A methionine, flanked by phenylalanines in a hydrophobic pocket, marked the binding site on the sulfhydryl light chain of Mytilus.

The target sequence, possibly a single domain of the protein, was: MSHGKEDMRQFFQRLDTSGEGKVQVTELKAGIKTEFCQDLNDAAVINMFMGLDMDGDNMISEDEFLTQMCDKIDRKLAFTEKFKQMDADGSGFLSKDEIKTALQEIYQGDEDGIDSMCNDCDSNNDGKISCEEFLRHMK

The starting minibinder, 94 residues long, was: SEEFRRRLRAARSIAEFIRRARDLSPEAREIAARKLRIVERLLELEERGEEPEDSEEVRRLLRELRRLREELAEEPGYENESFLDFYRYNVNNQ

Folding the sequences together gives this model.
């Protein structure tokens, strides 16, 4: 897997066929087709594009792209390590408060985002969340 | 301004993309049509020199665009698969 920051910067530059330094929805669709030989349906492309467009300005900057592609991976790995550290009994579950503690070390200063992620993941309302369940909801 | 105009052109491009998409619901395409009409109005206002800093009409229309973006994201055909997850899956299968 190519996960280096420079590899991702070069991938972004291939998506940015116009050379404007910003990627639009049509460039993302074309880039997915070129790089992965897949002609995704438009709903999937739009959803992925909107998730990458953090500012809502309908263009993806290189910084936005690197944040999503590099920092998100790092956050998921850091959470997994912290989860294992806190799960001393190996049960595979942590309390909601323990999850918030782990997230605060990773998402410093984003209390609203942390609360939202925790509330979305407690599907049975017993206050216990598995690592895999939470990772599926981490954005 | 050139920056405001650039942002409006990008908004027009994605609204056109959504409106013409073959696999989206009629509801999503209607939302995109509403966004397109607002963006075209904003381009007219920008051409006359109106900007977010000094025009309540521009600010009102930008708020409506934000509301429509949120409404579009709630449509049932929009599942929350991230590009990162797509990329990781497809890199592993190449």
């Amino acid at each position: 897997m190519s996960h280096g920051k420079e590899d991702m910067r070069q991938f972004f530059q291939r998506l940015d066929t116009s050379g404007e330094g910003k990627v639009q929805v049509t460039e993302l669709k074309a880039g997915i087709k070129t790089e992965f030989c897949q002609d995704l349906n438009d709903a999937a492309v739009i959803n992925m594009f909107m998730g990458l467009d953090m500012d809502g300005d309908n263009m993806i900057s290189e910084d936005e792209f690197l944040t999503q592609m590099c920092d998100k991976i790092d956050r998921k790995l850091a959470f997994t390590e912290k989860f294992k550290q806190m799960d001393a009994d190996g049960s595979g579950f942590l309390s909601k408060d323990e999850i918030k503690t782990a997230l605060q070390e990773i998402y410093q200063g984003d209390e609203d985002g942390i609360d939202s992620m925790c509330n979305d993941c407690d599907s049975n309302n017993d206050g216990k969340i598995s690592c895999e369940e939470f990772l599926r909801h981490m954005k | 301004s050139e920056e405001f105009r650039r942002r409006l052109r990008a908004a027009r491009s994605i609204a056109e993309f959504i409106r013409r998409a073959r696999d989206l619901s009629p509801e999503a395409r209607e939302i995109a049509a509403r966004k397109l009409r607002i963006v075209e109005r904003l381009l007219e206002l920008e051409e006359r020199g109106e900007e977010p800093e000094d025009s309540e009409e521009v600010r009102r229309l930008l708020r409506e665009l934000r509301r429509l973006r949120e409404e579009l994201a709630e449509e049932p055909g929009y599942e929350n698969e991230s590009f990162l997850d797509f990329y990781r899956y497809n890199v592993n299968n190449q």

The binder's fourth helix lay against that methionine, target Met69, while its first helix covered a second patch around target Val25 and Ile46. All structures and outcomes described here were computed, and none was tested experimentally. Each design was made from, and compared with, the best so far, called the working design.

The first design combined Ala10Phe, Phe17Tyr and Glu81Gln. In the binder's first helix, Ala10 had touched target Asn58 and Met59, and Phe17 target Val25, Thr26, Lys29, Asp42 and Ile46; the backbone of loop residue Glu81 had hydrogen-bonded to target Asn47. The combination was predicted to impair binding. No reliable pose emerged, leaving the cause unresolved.

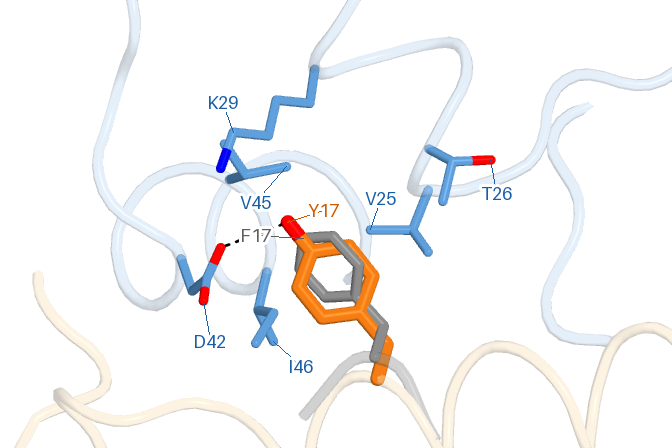
Phe17Tyr near target Val25, Lys29 and Ile46, with the old side chain gray, the new one orange and target residues blue. In every panel, a dashed line is a polar contact in that particular model; only those that persist from model to model count as bonds in the text.

Ala10Arg, Ile14Tyr and Val39Ile came next. Binder Ala10 had rested on target Asn58 and Met59, and Ile14 on target Val25, Phe49 and Asn58, while Val39 had no steady partner. This design underperformed in silico and could not be placed confidently, so no single replacement could be blamed.

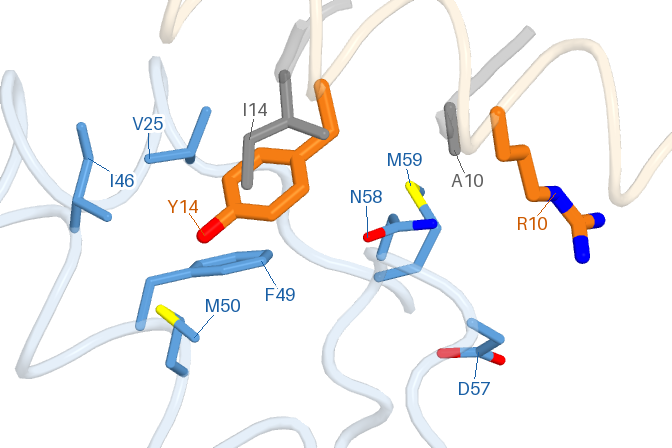
Ile14Tyr and Ala10Arg near target Val25, Phe49, Asn58 and Met59.

Ala21Gly, Asp23Leu and Glu81Asp altered the binder's loops. Ala21 had touched target Asp42, Asp23 had hydrogen-bonded to that residue's backbone despite their like charges, and Glu81 had bonded to target Asn47. Binding was predicted to weaken greatly. Without a dependable pose, a lost hydrogen bond and added flexibility remained only possible causes.

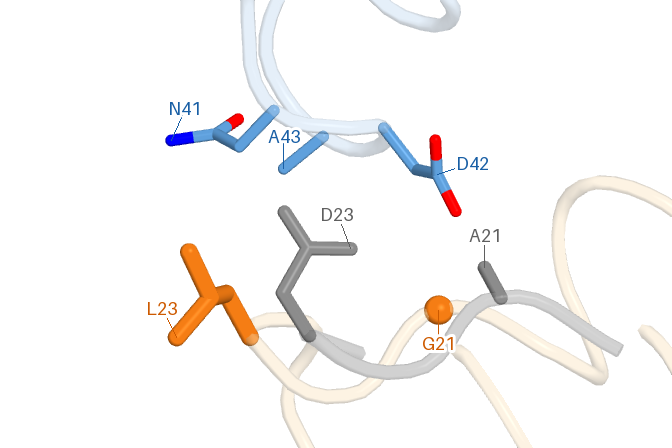
Asp23Leu and Ala21Gly beside target Asn41, Asp42 and Ala43.

Ala10Ser alone added a hydroxyl to the methyl group facing target Asn58 and Met59. The design was predicted to bind more weakly. Its pose was uncertain, although the result suggested that this position preferred a small nonpolar side chain.

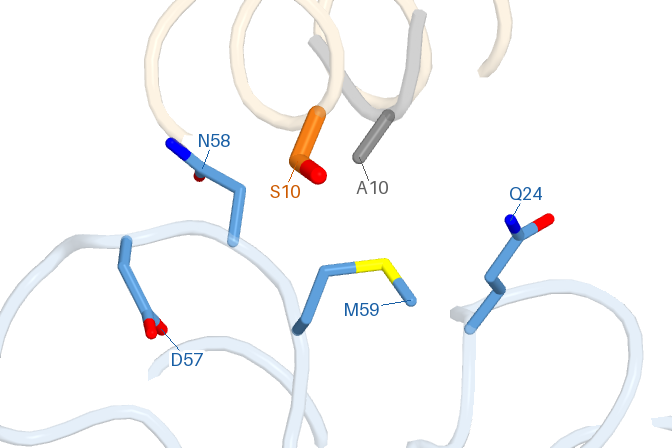
Ala10Ser beside target Asn58 and Met59.

In the fourth helix, Arg88Tyr replaced a positive side chain lying near the likewise positive target Lys76. It was predicted to improve binding and entered the working design. The tyrosine rested on target Leu77, and binder Tyr87 gained contact with target Ile73. Exchanging repulsion for packing probably explained the gain.

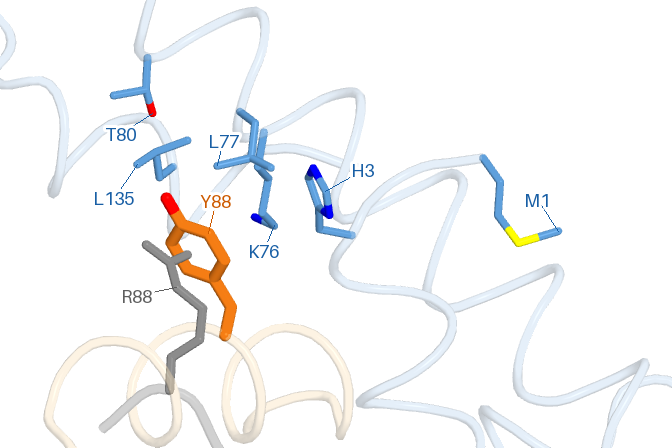
Arg88Tyr near target Lys76, Leu77 and Thr80.

Arg7Val, Asn80Trp and Phe86Tyr were then combined. Binder Arg7 and Asn80 had only grazed the target, whereas Phe86 sat among target Ile32, Phe36, Gln38, Leu40 and Met48. The design underperformed severely in silico and gave no trustworthy pose. Burying a hydroxyl in mostly nonpolar surroundings may have been costly, but that replacement was not isolated.

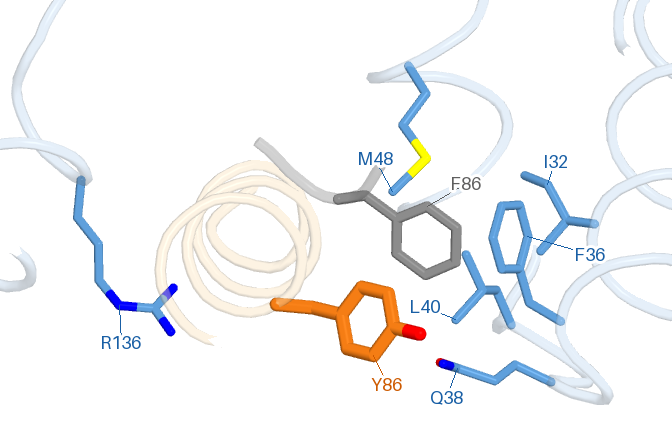
Phe86Tyr, overlaid on the earlier pose, among target Ile32, Phe36, Leu40 and Met48.

Ala21Arg lengthened the small loop residue resting on target Asp42. This was predicted to impair binding sharply, and no convincing complex was obtained. Although the opposite charges might have paired, the arginine perhaps had too little room.

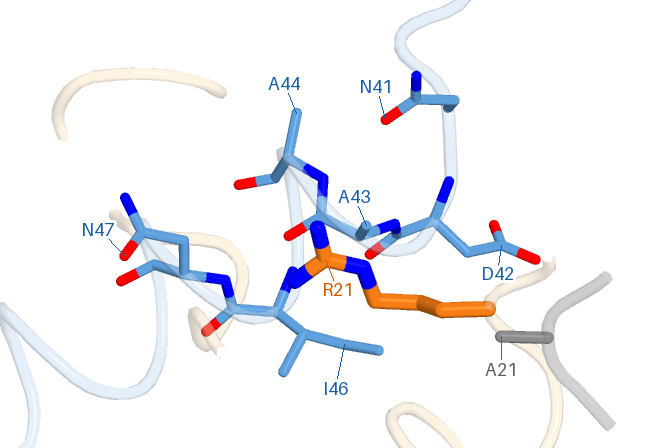
Ala21Arg, overlaid on the earlier pose, near target Asp42 and Ala43.

Tyr78Asn was paired with Phe83Trp. Binder Tyr78 had brushed target Ala43, while Phe83 filled the pocket of target Phe11, Leu28, Ile32, Met48, Leu52, Phe65 and Met69. The design was predicted to bind far more weakly. The asparagine made no lasting contact, and the tryptophan kept every partner except Leu28. Its larger ring may have fitted poorly, though the loop replacement could also have contributed.

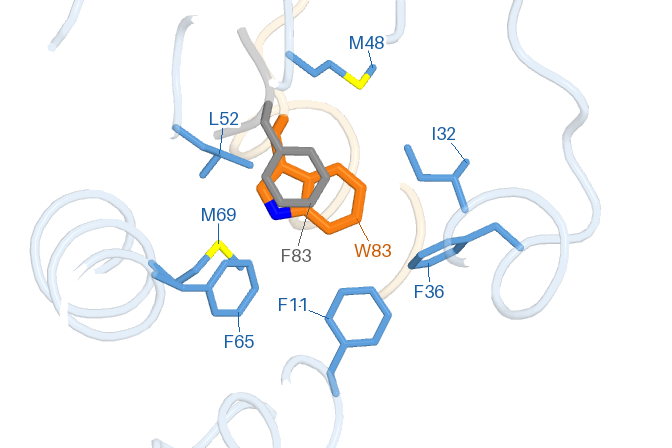
Phe83Trp among target Phe11, Ile32, Met48, Phe65 and Met69.

Ser13Gly, Ile14Val and Ala21Leu changed residues that had respectively grazed target Gln24, covered target Val25, Phe49 and Asn58, and touched target Asp42. Together they were predicted to weaken binding. The valine kept its partners and the leucine added target Ala43, but binder Asp23 and Leu24 lost contacts with target Asn41 and Ala43, suggesting a displaced loop.

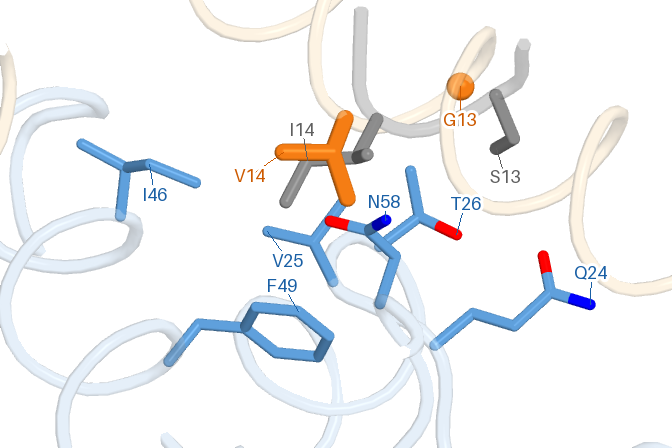
Ile14Val and Ser13Gly near target Gln24, Val25 and Phe49.

Another design carried Asp85Ile, Tyr88Gly and Gln94Tyr. Binder Asp85 had formed a salt bridge with target Lys76, Tyr88 had leaned on target Leu77, and Gln94 had skimmed target Glu35 and Phe36. In silico it underperformed by a wide margin, with no reliable pose. Losing the acid and the ring, and placing glycine in a helix, were all plausible causes.

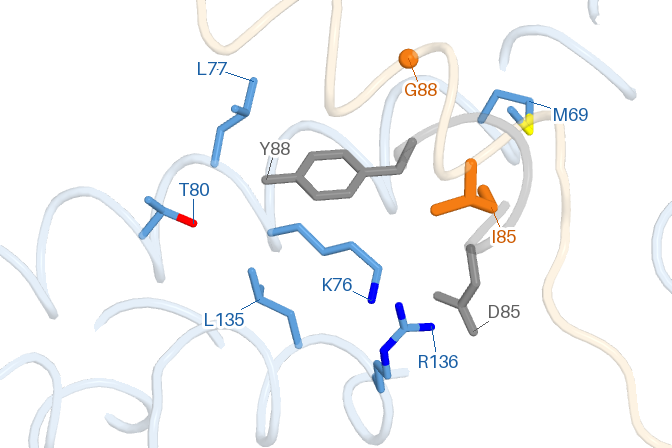
Asp85Ile and Tyr88Gly, overlaid on the earlier pose, near target Lys76 and Leu77.

Asp85Leu changed only the acid paired with target Lys76. The replacement was predicted to impair binding. Leucine found no steady partner, and the backbone bond from binder Glu81 to target Asn47 also disappeared. The salt bridge therefore seemed useful.

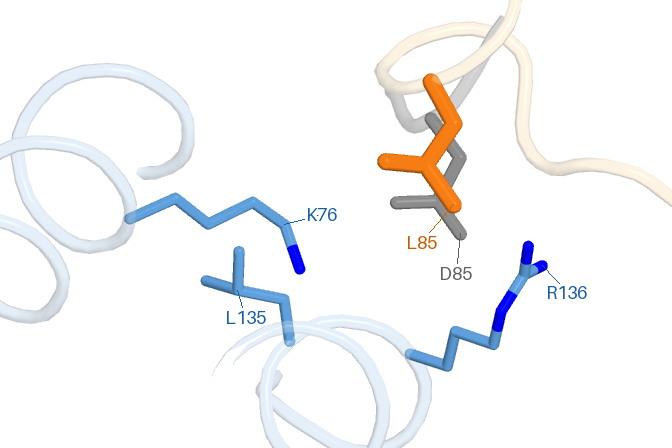
Asp85Leu near target Lys76.

Ile18Ala, Tyr88Phe and Tyr89Asp followed. Binder Ile18 had touched target Ile46, Tyr88 target Leu77, and Tyr89, faintly, target Glu132 and Leu135. This design was predicted to bind more weakly. The alanine scarcely reached Ile46, the phenylalanine shifted to target Met8 and Ile73, and the aspartate made no steady contact. Reduced packing by the first helix was one possible reason.

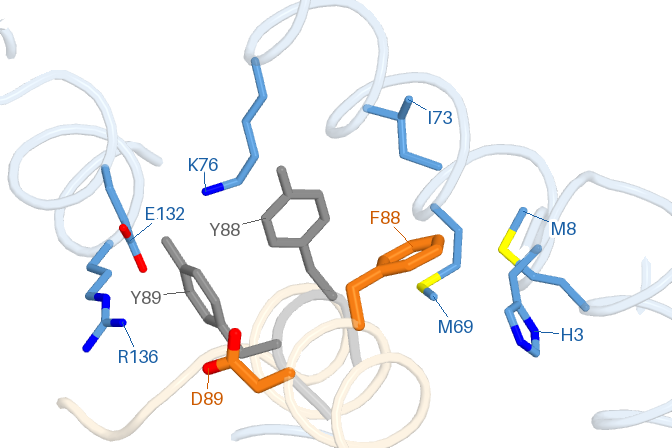
Tyr88Phe and Tyr89Asp near target Met8, Ile73 and Glu132.

Ser13Glu, Leu84Ala and Asn92Ile were introduced together. Binder Ser13 had lightly touched target Gln24, Leu84 had covered target Met69, Lys72, Ile73 and Lys76, and Asn92 had no regular partner. The result outperformed the working design in silico and replaced it. The glutamate lay against target Gln24 and hydrogen-bonded to target Thr26, the alanine retained only Lys72, and the isoleucine reached Ile73. The new contacts apparently outweighed those lost.

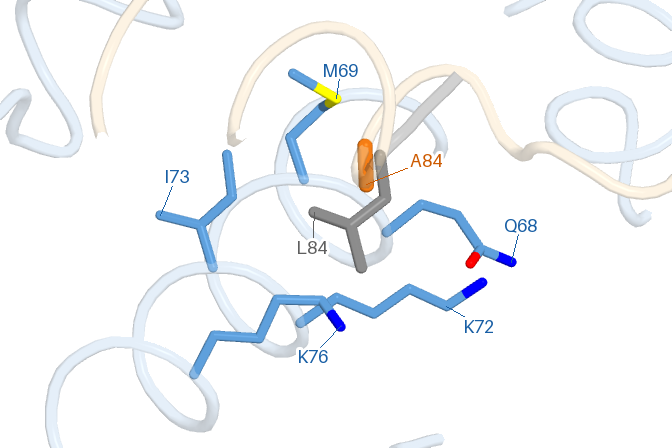
Leu84Ala near target Met69, Lys72, Ile73 and Lys76.

Leu24Arg, Tyr78Lys and Phe83His made three binder positions more polar. Leu24 had touched target Ala43 and Ile46, Tyr78 shared Ile46, and Phe83 occupied the hydrophobic pocket. Binding was predicted to weaken markedly. The arginine kept its contacts, the lysine had none, and the histidine held only target Met48 and Met69, probably leaving the pocket poorly filled.

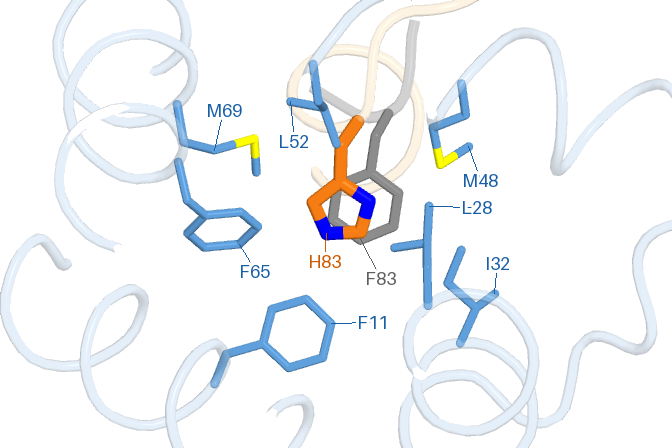
Phe83His among target Phe11, Leu28, Met48 and Met69.

Glu13Ser, Ile14Phe and Ala84Leu reversed two accepted replacements, facing target Thr26 and Lys72, and enlarged the residue on target Val25, Phe49 and Asn58. Predicted binding was essentially unchanged, and the working design stood. The phenylalanine added target Ile46 and Met50 and the leucine regained packing, but the Thr26 hydrogen bond was lost, so the effects may have cancelled.

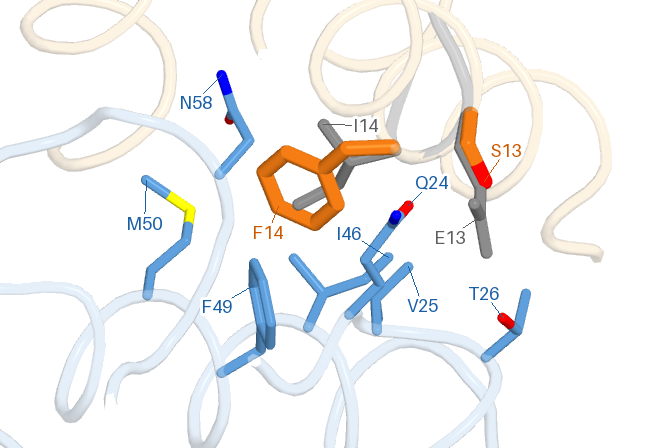
Ile14Phe and Glu13Ser near target Thr26, Ile46, Phe49 and Met50.

Pro76Met and Glu81Gln changed a third-helix proline with no steady contact and the loop residue bonded to target Asn47. The pair was predicted to strengthen binding and was carried forward. The methionine reached target Ala43 and Ile46, while the glutamine preserved the backbone bond. Added hydrophobic packing was a likely reason, although neither replacement was tested alone.

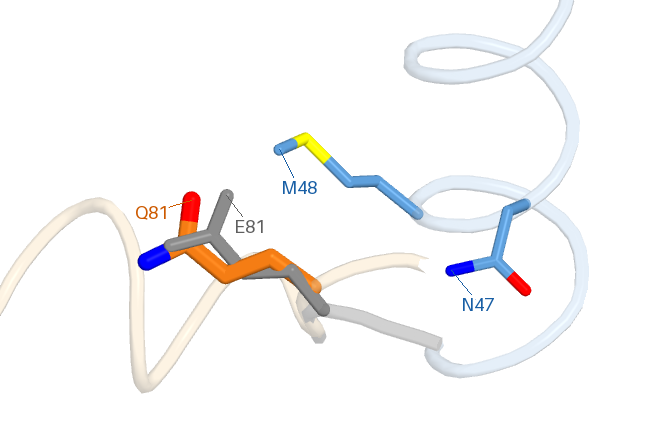
Glu81Gln beside target Asn47 and Met48.

Leu24Phe enlarged a loop residue resting on target Ala43. The design underperformed in silico. The ring added target Asp42 and Ile46, but binder Leu72 lost target Met50, suggesting that the extra bulk disturbed packing elsewhere.

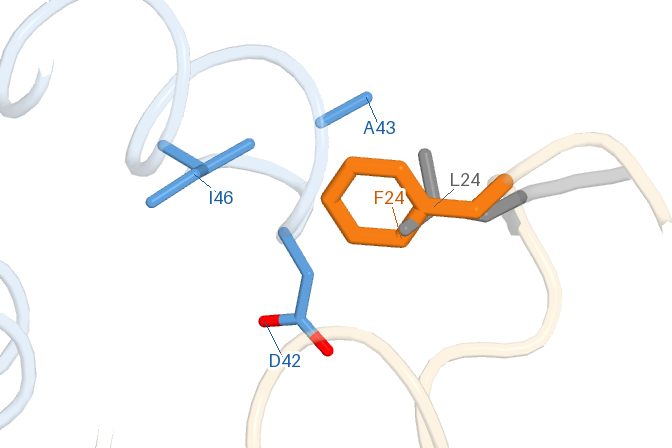
Leu24Phe beside target Asp42, Ala43 and Ile46.

Ile14Phe was also combined with Phe83Leu and Tyr89Glu. Binder Ile14 had lain on target Val25, Phe49 and Asn58, Phe83 in the pocket, and Tyr89 loosely beside target Glu132, Leu135 and Arg136. This design was predicted to bind more tightly and was kept. The new phenylalanine again added target Ile46 and Met50, the leucine stayed in the pocket without reaching target Phe11 or Leu28, and the glutamate made no steady contact. Binder Tyr88 gained a hydrogen bond to target Thr80. Broader packing at position 14, now with Glu13 retained, may have helped, but the contributions could not be separated.

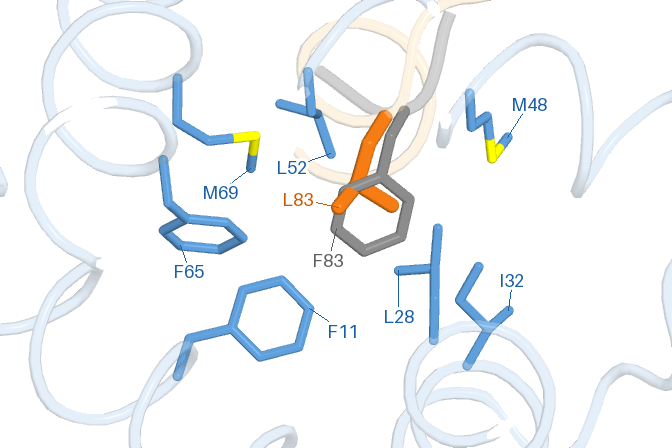
Phe83Leu among target Ile32, Met48, Leu52, Phe65 and Met69.

That design was the best overall, with a confidently modelled interface, and was predicted to bind far more tightly than the start. It carried Ser13Glu, Ile14Phe, Pro76Met, Glu81Gln, Phe83Leu, Leu84Ala, Arg88Tyr, Tyr89Glu and Asn92Ile.

Its sequence was: SEEFRRRLRAAREFAEFIRRARDLSPEAREIAARKLRIVERLLELEERGEEPEDSEEVRRLLRELRRLREELAEEMGYENQSLADFYYENVINQ

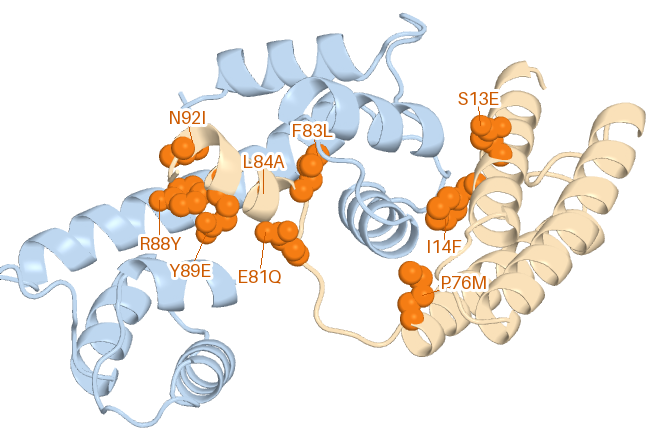
The final complex, with the target pale blue, the binder pale orange and side chains differing from the start as orange spheres.

The predictions favored hydrophobic coverage of both target patches. Binder Leu83, Phe86 and Tyr87 occupied the pocket around target Met48 and Met69, extended by Tyr88 and Ile92. Aromatic binder residues at 14 and 17, with nonpolar ones at 18, 24 and 76, surrounded target Ile46. At the edges, the favored design had Glu13 bonded to target Thr26, Asp23 to the target backbone, Arg69 paired with target Asp53, and Asp85 with target Lys72 and Lys76. Alanine remained preferable at binder positions 10 and 21. Single replacements argued against arginine at 21 or 88, phenylalanine at 24 and loss of the acid at 85; combined replacements argued, less directly, against tryptophan or histidine at 83 and tyrosine at 14, 17 or 86.